The target was a CopC domain-containing protein from Candidatus Rokubacteria bacterium.

Target sequence: MTALVLLPVEVGAHAFVRRTEPRMSANLAESPSQVRIWFDGPVERMYLDVRVESEDKRRVDKTDARLNPDDDTLVEVGLPRLPPGRYRVFWSVVARDGHKREGSFSFLVK

Starting antibody Fv, numbered sequentially along each chain: VH: EVQLQQSGAELVRAGSSVKMSCKASGYTFTVSSINWVKQRPGQGLEWIGYILPKHDFIKYNEKFKGKTTLTVDKSSSTAYMQLRSLTSEDSAVYFCARDELNSKYTAMEYWGQGTTLTVSS VL: DIQMTQTTSSLSASLGDRVTISCRASQDINNYLNWYQQKPDGTVKLLIYYASKLHSGVPSRFSGSGSGTDYSLTISNLEQEDIATYFCQQNLSARQTFGGGTKLEIK

Here is the predicted structure of the unmutated complex.
Amino acid sequence: MTALVLLPVEVGAHAFVRRTEPRMSANLAESPSQVRIWFDGPVERMYLDVRVESEDKRRVDKTDARLNPDDDTLVEVGLPRLPPGRYRVFWSVVARDGHKREGSFSFLVK
Amino acid sequence: EVQLQQSGAELVRAGSSVKMSCKASGYTFTVSSINWVKQRPGQGLEWIGYILPKHDFIKYNEKFKGKTTLTVDKSSSTAYMQLRSLTSEDSAVYFCARDELNSKYTAMEYWGQGTTLTVSS
Amino acid sequence: DIQMTQTTSSLSASLGDRVTISCRASQDINNYLNWYQQKPDGTVKLLIYYASKLHSGVPSRFSGSGSGTDYSLTISNLEQEDIATYFCQQNLSARQTFGGGTKLEIK
């Protein structure tokens, strides 16, 4: 007889990515107008960044990353019309509990 | 009592660099960001950028990104701003200001007295 | 960048007057709008945050209002110490911008 041992989940968990648009590693037929990242908890409005780079390491986002004013778990950054190619999203946030988190993911246009 | 004490006035030649300071006291330096703001004579306020010392989290106004470098010395609770390749357009009063309140309600609650920079040719 | 416009660059009023200073944003800033006072000696103080919230220690004759793109600072019962330049500022995001300022003089 094997007992399942559940490890305690820390209440007030750090902001982990719950969802993205574009989805991680997505192949897109059309250039997205923005990147949206949903975290599993609230993040600090003023201490965040999202940048998008093309394959040649050039920054292509509109430098307007912000916390959605109606959803304190949602970070957004605008994009111009992007040519076909592979893009990498780099993000950093400070969670409400004070911990800094960062990560990256990619998507392909066309 | 929160205080931000800025370094004294500077007279420098065009083409050189300057580094000015903002010494903070009366609060936990690492957990609040320090903003820098430019004001040319007879003109309005222009946000340069901020630095959050706890994480070395830095944000620049794009206009100033190649002009300025923001740093901190946590041991002395001092923020620094360096301006490079100075021209007459850099002659201004420069303020440091601390963000406070909370993540929902943020504003530049406390301001330093300003540092006057004069760039001569 | 979000442009903040204060169309009135200077304003004269009499002691005891009610004065309204306007500020317009180039897009909806969701009440993330602060007001600052700069005295003639150059010192700067926060007056109002989040469009309408009075900062601690600021006289109650100051009030803020507005939403969306249009915001106002009102000074009731104008006093001599209110001679200053008033700036609005948006901080919807970390890329903050100020209005051009409105200089208030007393006749």
């Amino acid at each position: 007889m094997t007992a399942l041992v559940l490890l305690p989940v820390e209440v007030g968990a750090h902001a982990f990515v719950r969802r993205t648009e574009p989805r991680m590693s997505a192949n897109l037929a059309e250039s997205p107008s923005q990147v949206r990242i949903w975290f599993d908890g609230p993040v600090e409005r003023m201490y965040l960044d999202v940048r998008v780079e093309s394959e040649d390491k050039r920054r292509v986002d509109k430098t307007d990353a912000r916390l959605n004013p109606d959803d304190d778990t949602l970070v957004e950054v605008g994009l111009p019309r992007l040519p076909p190619g592979r893009y990498r999203v780099f993000w950093s946030v400070v969670a409400r509990d004070g911990h800094k988190r960062e990560g990256s993911f990619s998507f392909l246009v066309k | 009592e929160v205080q931000l004490q800025q370094s004294g006035a500077e007279l420098v030649r065009a083409g050189s660099s300057v580094k000015m300071s903002c010494k903070a006291s009366g609060y936990t330096f690492t957990v609040s960001s320090i903003n820098w703001v430019k004001q040319r004579p007879g003109q309005g306020l222009e946000w340069i950028g901020y630095i959050l010392p706890k994480h070395d989290f830095i944000k620049y106004n794009e206009k100033f990104k190649g002009k300025t470098t923001l740093t901190v010395d946590k041991s002395s609770s001092t923020a620094y701003m360096q301006l490079r390749s100075l021209t007459s357009e850099d002659s201004a009063v420069y303020f440091c200001a601390r963000d406070e309140l909370n993540s929902k309600y943020t504003a530049m609650e406390y301001w330093g007295q300003g540092t006057t920079l004069t760039v001569s040719s | 960048d979000i442009q903040m416009t204060q169309t009135t660059s200077s304003l004269s009023a009499s002691l005891g007057d009610r004065v309204t200073i306007s500020c317009r944003a180039s897009q909806d800033i969701n009440n993330y709008l602060n007001w600052y006072q700069q005295k003639p000696d150059g010192t700067v103080k926060l007056l109002i945050y989040y469009a309408s919230k009075l900062h601690s220690g600021v006289p109650s004759r100051f009030s803020g209002s507005g939403s969306g793109t249009d915001y106002s600072l009102t000074i009731s019962n104008l006093e001599q110490e209110d001679i200053a330049t008033y700036f609005c500022q948006q901080n919807l995001s970390a890329r903050q911008t100020f209005g051009g300022g409105t200089k208030l003089e007393i006749k």

All structures and all effects of sequence changes were computed predictions rather than measurements.

## Variant 1: light-chain Y32E

In the starting design, which served as the first template, light-chain Y32 in CDR-L1 rested against target R45. Its replacement with glutamate was strongly disfavored by the calculation. The variant could not be placed reliably on the target, so no contacts could explain the loss. A negative charge may have been poorly accommodated here despite the nearby arginine.

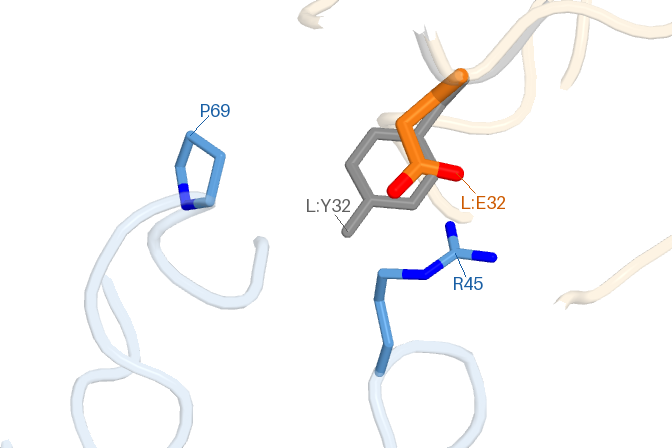
Light-chain Y32E is overlaid on the template's pose near target R45 and P69, with the old side chain gray, the new one orange and target residues blue. In every panel, a dashed line is a polar contact in that particular model; the discussion ignores those that don't recur across predictions.

## Variant 2: heavy-chain S103R

Arginine replaced heavy-chain S103, a CDR-H3 residue that only grazed target E44 and R96. Predicted binding was essentially unchanged, and the template was kept. The arginine formed a salt bridge with target E44, but the cost of stripping water from the charges may have offset their attraction.

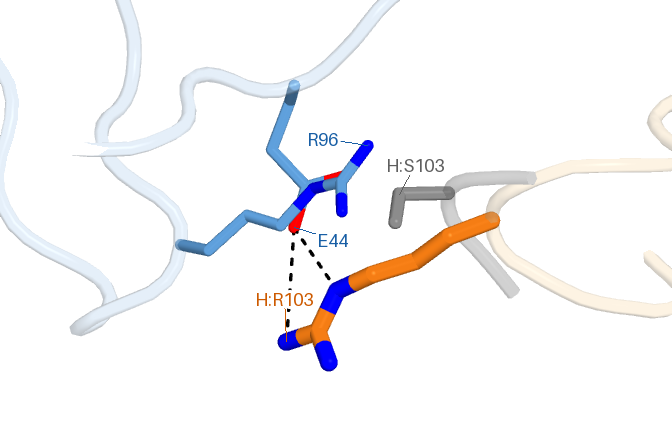
Heavy-chain S103R is shown with target E44 and R96.

## Variant 3: light-chain A94R

Light-chain A94 in CDR-L3, in marginal contact with target M46, was changed to arginine. The variant was predicted to bind far more weakly and was discarded. No dependable bound structure emerged, possibly because the site had no room for a long, charged side chain.

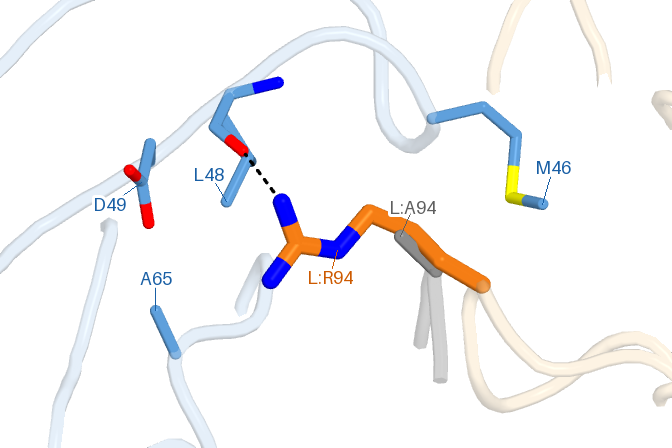
Light-chain A94R is shown with target M46, L48, D49 and A65.

## Variant 4: light-chain S93K

Lysine replaced light-chain S93, which lay against target R66 from CDR-L3. Predicted binding was weaker, so serine was retained. The lysine still touched target R66, bringing like charges together. A longer side chain probably fitted poorly, with repulsion as a possible added cost.

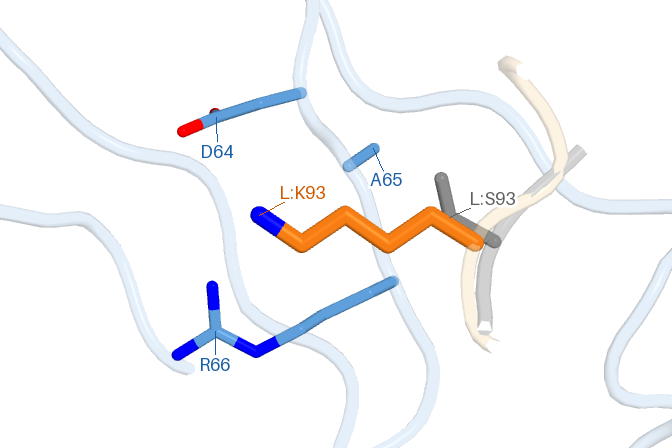
Light-chain S93K is shown with target D64, A65 and R66.

## Variant 5: heavy-chain H55L

Heavy-chain H55 in CDR-H2 contacted target V94 and K100 and hydrogen-bonded to the backbone of target G98. With leucine in its place, the design was predicted to bind much more tightly and became the template.

Leucine kept only the contact with target V94, suggesting that this nonpolar patch of strand suited a hydrocarbon side chain better than a polar ring. Distant gains may also have contributed: heavy-chain E62 formed a salt bridge with target R59, and light-chain D1 made backbone hydrogen bonds with target K62 and T63.

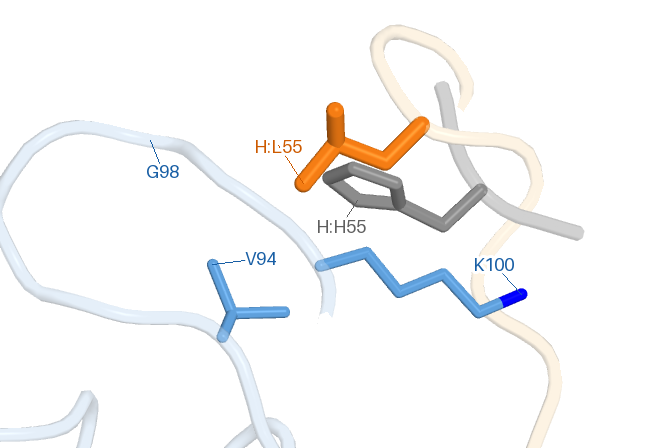
Heavy-chain H55L is shown with target V94, G98 and K100.

## Variant 6: heavy-chain Y50L

Leucine replaced heavy-chain Y50 in CDR-H2, which leaned on target Y47 and hydrogen-bonded to the backbone of target M46. The calculation showed no clear preference, and the template stood. Leucine preserved the contact with target Y47 but not the hydrogen bond, which therefore seemed dispensable.

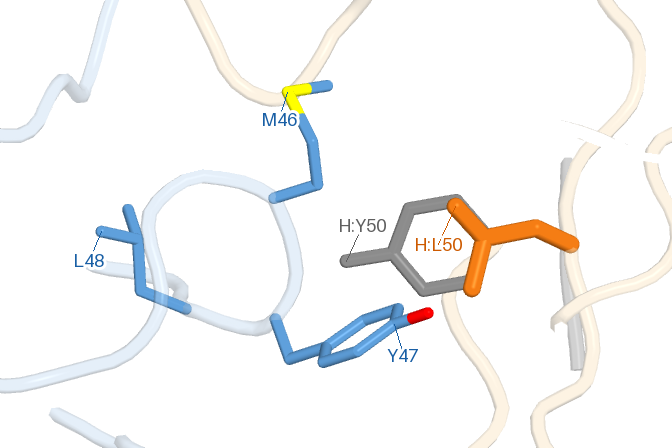
Heavy-chain Y50L is shown with target M46, Y47 and L48.

## Variant 7: light-chain A94S

In the current template, light-chain A94 touched target M46 and shared a backbone hydrogen bond with target A65. Replacement with serine was favored by the calculation and carried forward.

Serine kept both interactions and added a hydrogen bond to the backbone of target L48, as did heavy-chain K59. Its hydroxyl group was probably small enough to reach a polar backbone group without crowding the site.

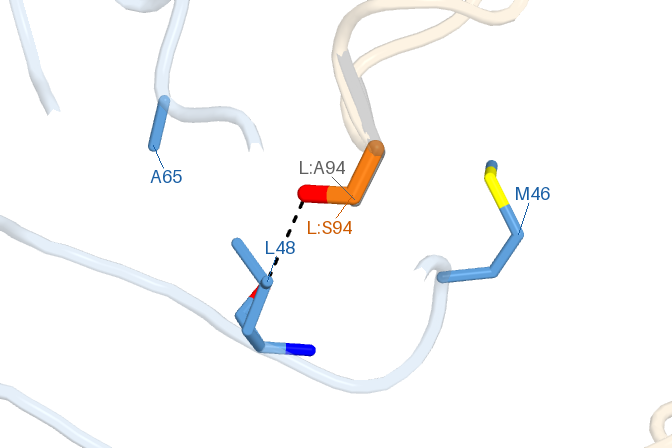
Light-chain A94S is shown with target M46, L48 and A65.

## Variant 8: heavy-chain T106P

Heavy-chain T106 in CDR-H3, which contacted target M46, was changed to proline. The variant was predicted to bind more weakly and was not kept. Proline touched both target R45 and M46, but backbone hydrogen bonds were lost between heavy-chain K59 and target L48, and between light-chain D1 and target K62 and T63. The rigid ring may have altered the loop and shifted the wider fit.

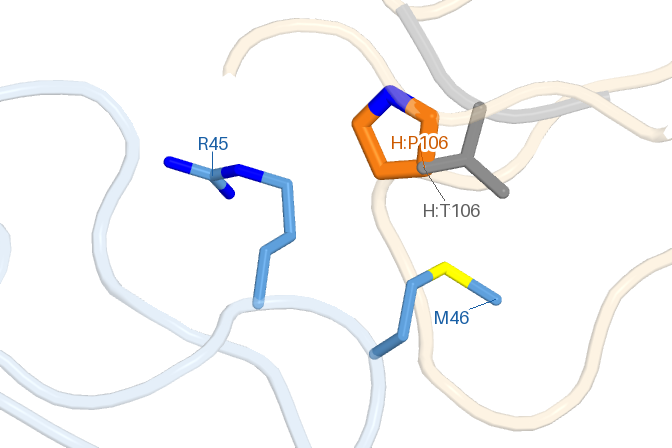
Heavy-chain T106P is shown with target R45 and M46.

## Variant 9: light-chain N91S

Serine replaced light-chain N91, a CDR-L3 residue lying against target M46. The calculation disfavored the change, and asparagine stayed. Serine scarcely reached the methionine, so the shorter side chain probably left the packing looser.

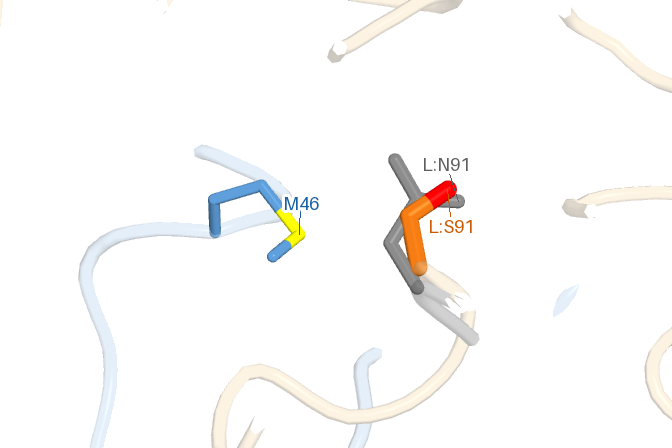
Light-chain N91S is shown with target M46.

## Variant 10: heavy-chain Y50R/L101P and light-chain Y32L

These replacements affected heavy-chain Y50, which engaged target Y47 and the M46 backbone; heavy-chain L101 in CDR-H3, which had no consistent target contact; and light-chain Y32, which rested on target R45. Together they left predicted binding about the same, and none was adopted.

Arginine kept the interactions of heavy-chain Y50 and added packing against target M46. Proline found no stable partner, the light-chain leucine only brushed target R45 and P69, and heavy-chain L55 lost contact with target V94. Gains and losses may have cancelled, but individual effects could not be separated.

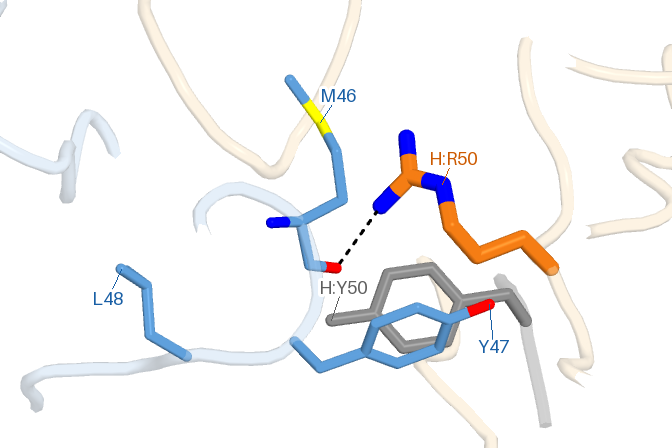
Heavy-chain Y50R is shown with target M46, Y47 and L48.

## Variant 11: heavy-chain D99M/S103K and light-chain R95S

Before these replacements, heavy-chain D99 in CDR-H3 grazed target Y47, heavy-chain S103 had no persistent contact, and light-chain R95 in CDR-L3 only just reached target T63. Predicted binding was stronger for the combination, which became the template.

Methionine settled against target M46 and Y47 and made a backbone hydrogen bond to the latter. The new serine contacted target T63, while the lysine had no steady partner. Elsewhere, heavy-chain E62 gained a salt bridge with target R51, and the heavy-chain K104 backbone hydrogen-bonded to target R45. Exchanging a charge for a nonpolar side chain beside target M46 and Y47 plausibly helped, although no single replacement could be credited.

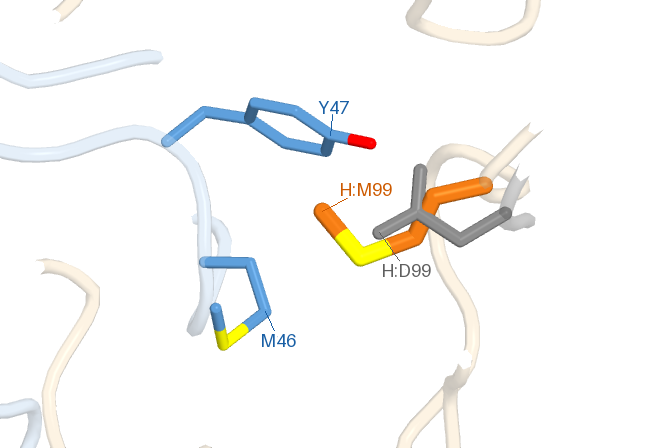
Heavy-chain D99M is shown with target M46 and Y47.

## Variant 12: heavy-chain F57Y

Tyrosine replaced heavy-chain F57 in CDR-H2, whose contacts spanned target Y47, L48, S92, V93, V94 and K100. The variant was predicted to bind about as tightly as the template, which was retained. Tyrosine kept most of the packing and added hydrogen bonds to target S92 and the backbones of target L48, D49 and S92. These may only have repaid the cost of burying a hydroxyl group.

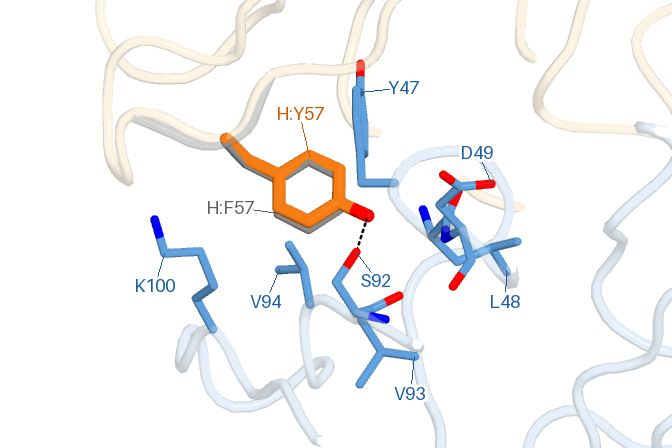
Heavy-chain F57Y is shown with target Y47, L48, D49, S92, V93, V94 and K100.

## Variant 13: light-chain L92Y

Light-chain L92 in CDR-L3, which lay along target R66, was changed to tyrosine. The calculation was indifferent, and leucine remained. The larger ring also reached target P69, but light-chain Q27 lost its hydrogen bond to target R66, perhaps an even trade.

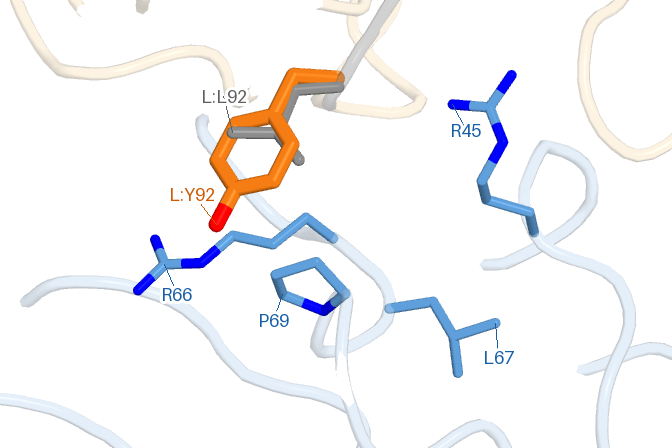
Light-chain L92Y is shown with target R45, R66, L67 and P69.

## Variant 14: heavy-chain Y50L

Leucine again replaced heavy-chain Y50, which still engaged target Y47 and the M46 backbone in the updated template. Predicted binding again changed little, and tyrosine was kept. The contact with target Y47 survived, while the hydrogen bond and some interactions elsewhere disappeared. Packing appeared to matter more here than the hydroxyl group.

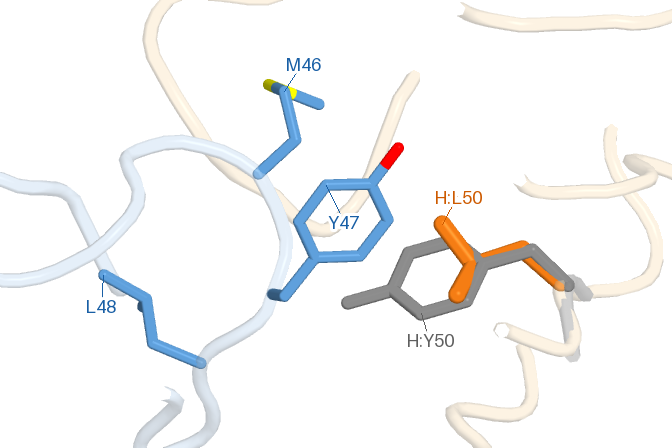
Heavy-chain Y50L is shown with target M46, Y47 and L48.

## Variant 15: heavy-chain M99R

Arginine replaced heavy-chain M99, which touched target M46 and Y47 and made a backbone hydrogen bond to Y47. The change was neither favored nor disfavored and was not adopted. Arginine retained only the contact with target M46, suggesting that methionine's interactions with target Y47 were not essential.

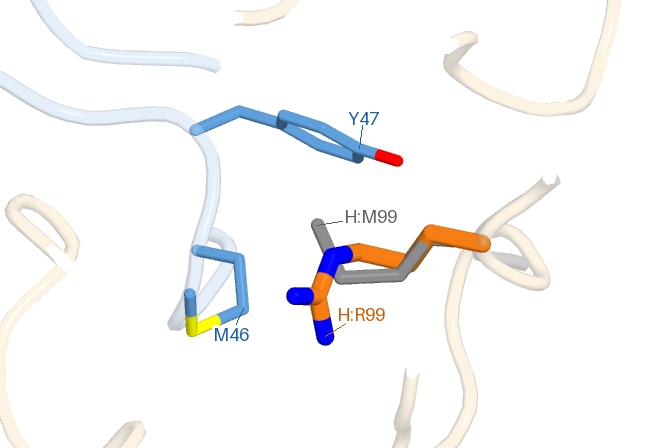
Heavy-chain M99R is shown with target M46 and Y47.

## Variant 16: light-chain S93M

Light-chain S93 now contacted target D64 and hydrogen-bonded to the backbone of target A65. Methionine at this position gave weaker predicted binding and was rejected. It touched target D64 and R66 but lacked the hydrogen bond, and light-chain I2 and Q27 lost their contacts with target D64. Because lysine had also been disfavored, side-chain length seemed a likelier shared cause than charge.

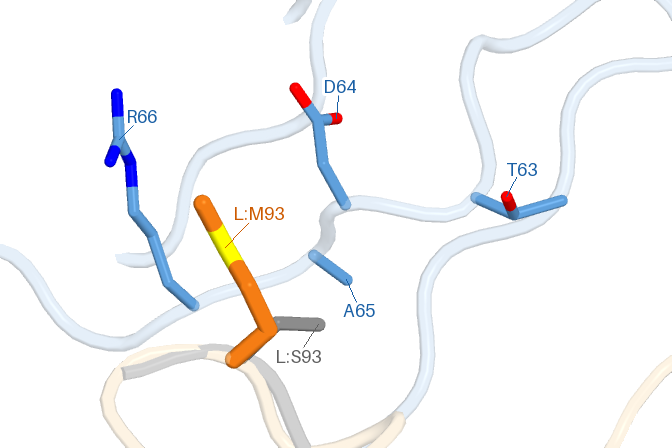
Light-chain S93M is shown with target T63, D64, A65 and R66.

## Variant 17: light-chain L92V

Valine replaced light-chain L92, which contacted target R66. Predicted binding was comparable, and the template was unchanged. Valine maintained that contact, and the light-chain D28 backbone gained a hydrogen bond to the same arginine. The position apparently tolerated a range of sizes.

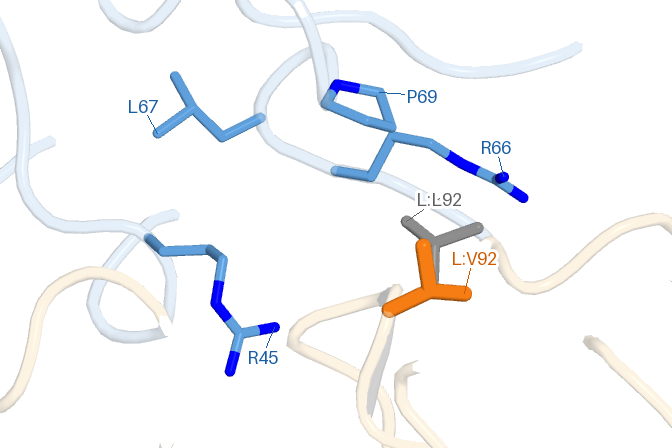
Light-chain L92V is shown with target R45, R66, L67 and P69.

## Final design and target preferences

The best design was variant 11, carrying heavy-chain H55L/D99M/S103K and light-chain A94S/R95S. It was predicted to bind much more tightly than the starting design, and its interface was modelled with confidence.

Final sequence: VH: EVQLQQSGAELVRAGSSVKMSCKASGYTFTVSSINWVKQRPGQGLEWIGYILPKLDFIKYNEKFKGKTTLTVDKSSSTAYMQLRSLTSEDSAVYFCARMELNKKYTAMEYWGQGTTLTVSS VL: DIQMTQTTSSLSASLGDRVTISCRASQDINNYLNWYQQKPDGTVKLLIYYASKLHSGVPSRFSGSGSGTDYSLTISNLEQEDIATYFCQQNLSSSQTFGGGTKLEIK

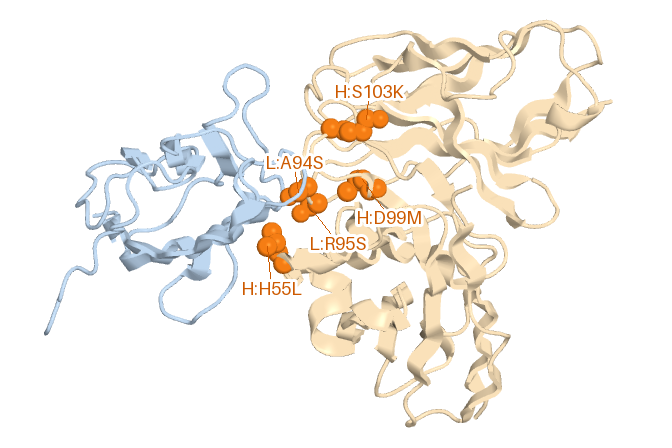
The whole final complex is shown with the target pale blue, the binder pale orange and the side chains that differ from the start as orange spheres.

The predictions favored a binder that enclosed target M46 and Y47. Heavy-chain S33, Y50, L52, F57 and M99 surrounded the tyrosine, while light-chain N91, S94 and Q96 met the methionine. The strand surface around target V94 was covered by an aromatic ring at heavy-chain 57 and by nonpolar leucine, strongly preferred to histidine, at heavy-chain 55. Along target T63 to R66, the calculation favored small side chains able to hydrogen-bond to the backbone, namely serine at light-chain 93 and 94. Serine at light-chain 95 and methionine at heavy-chain 99 were favored only as part of a combination. Heavy-chain K59 and E62 supplied complementary charges, the first to target D49 and the second to target R51 and R59.

The predictions argued against long side chains at light-chain 93 and 94, glutamate at light-chain 32, shortening light-chain N91 to serine, and proline at heavy-chain 106. Heavy-chain 50, 99 and 103 and light-chain 92 tolerated alternatives, and an added salt bridge or hydrogen bond did not by itself ensure stronger predicted binding.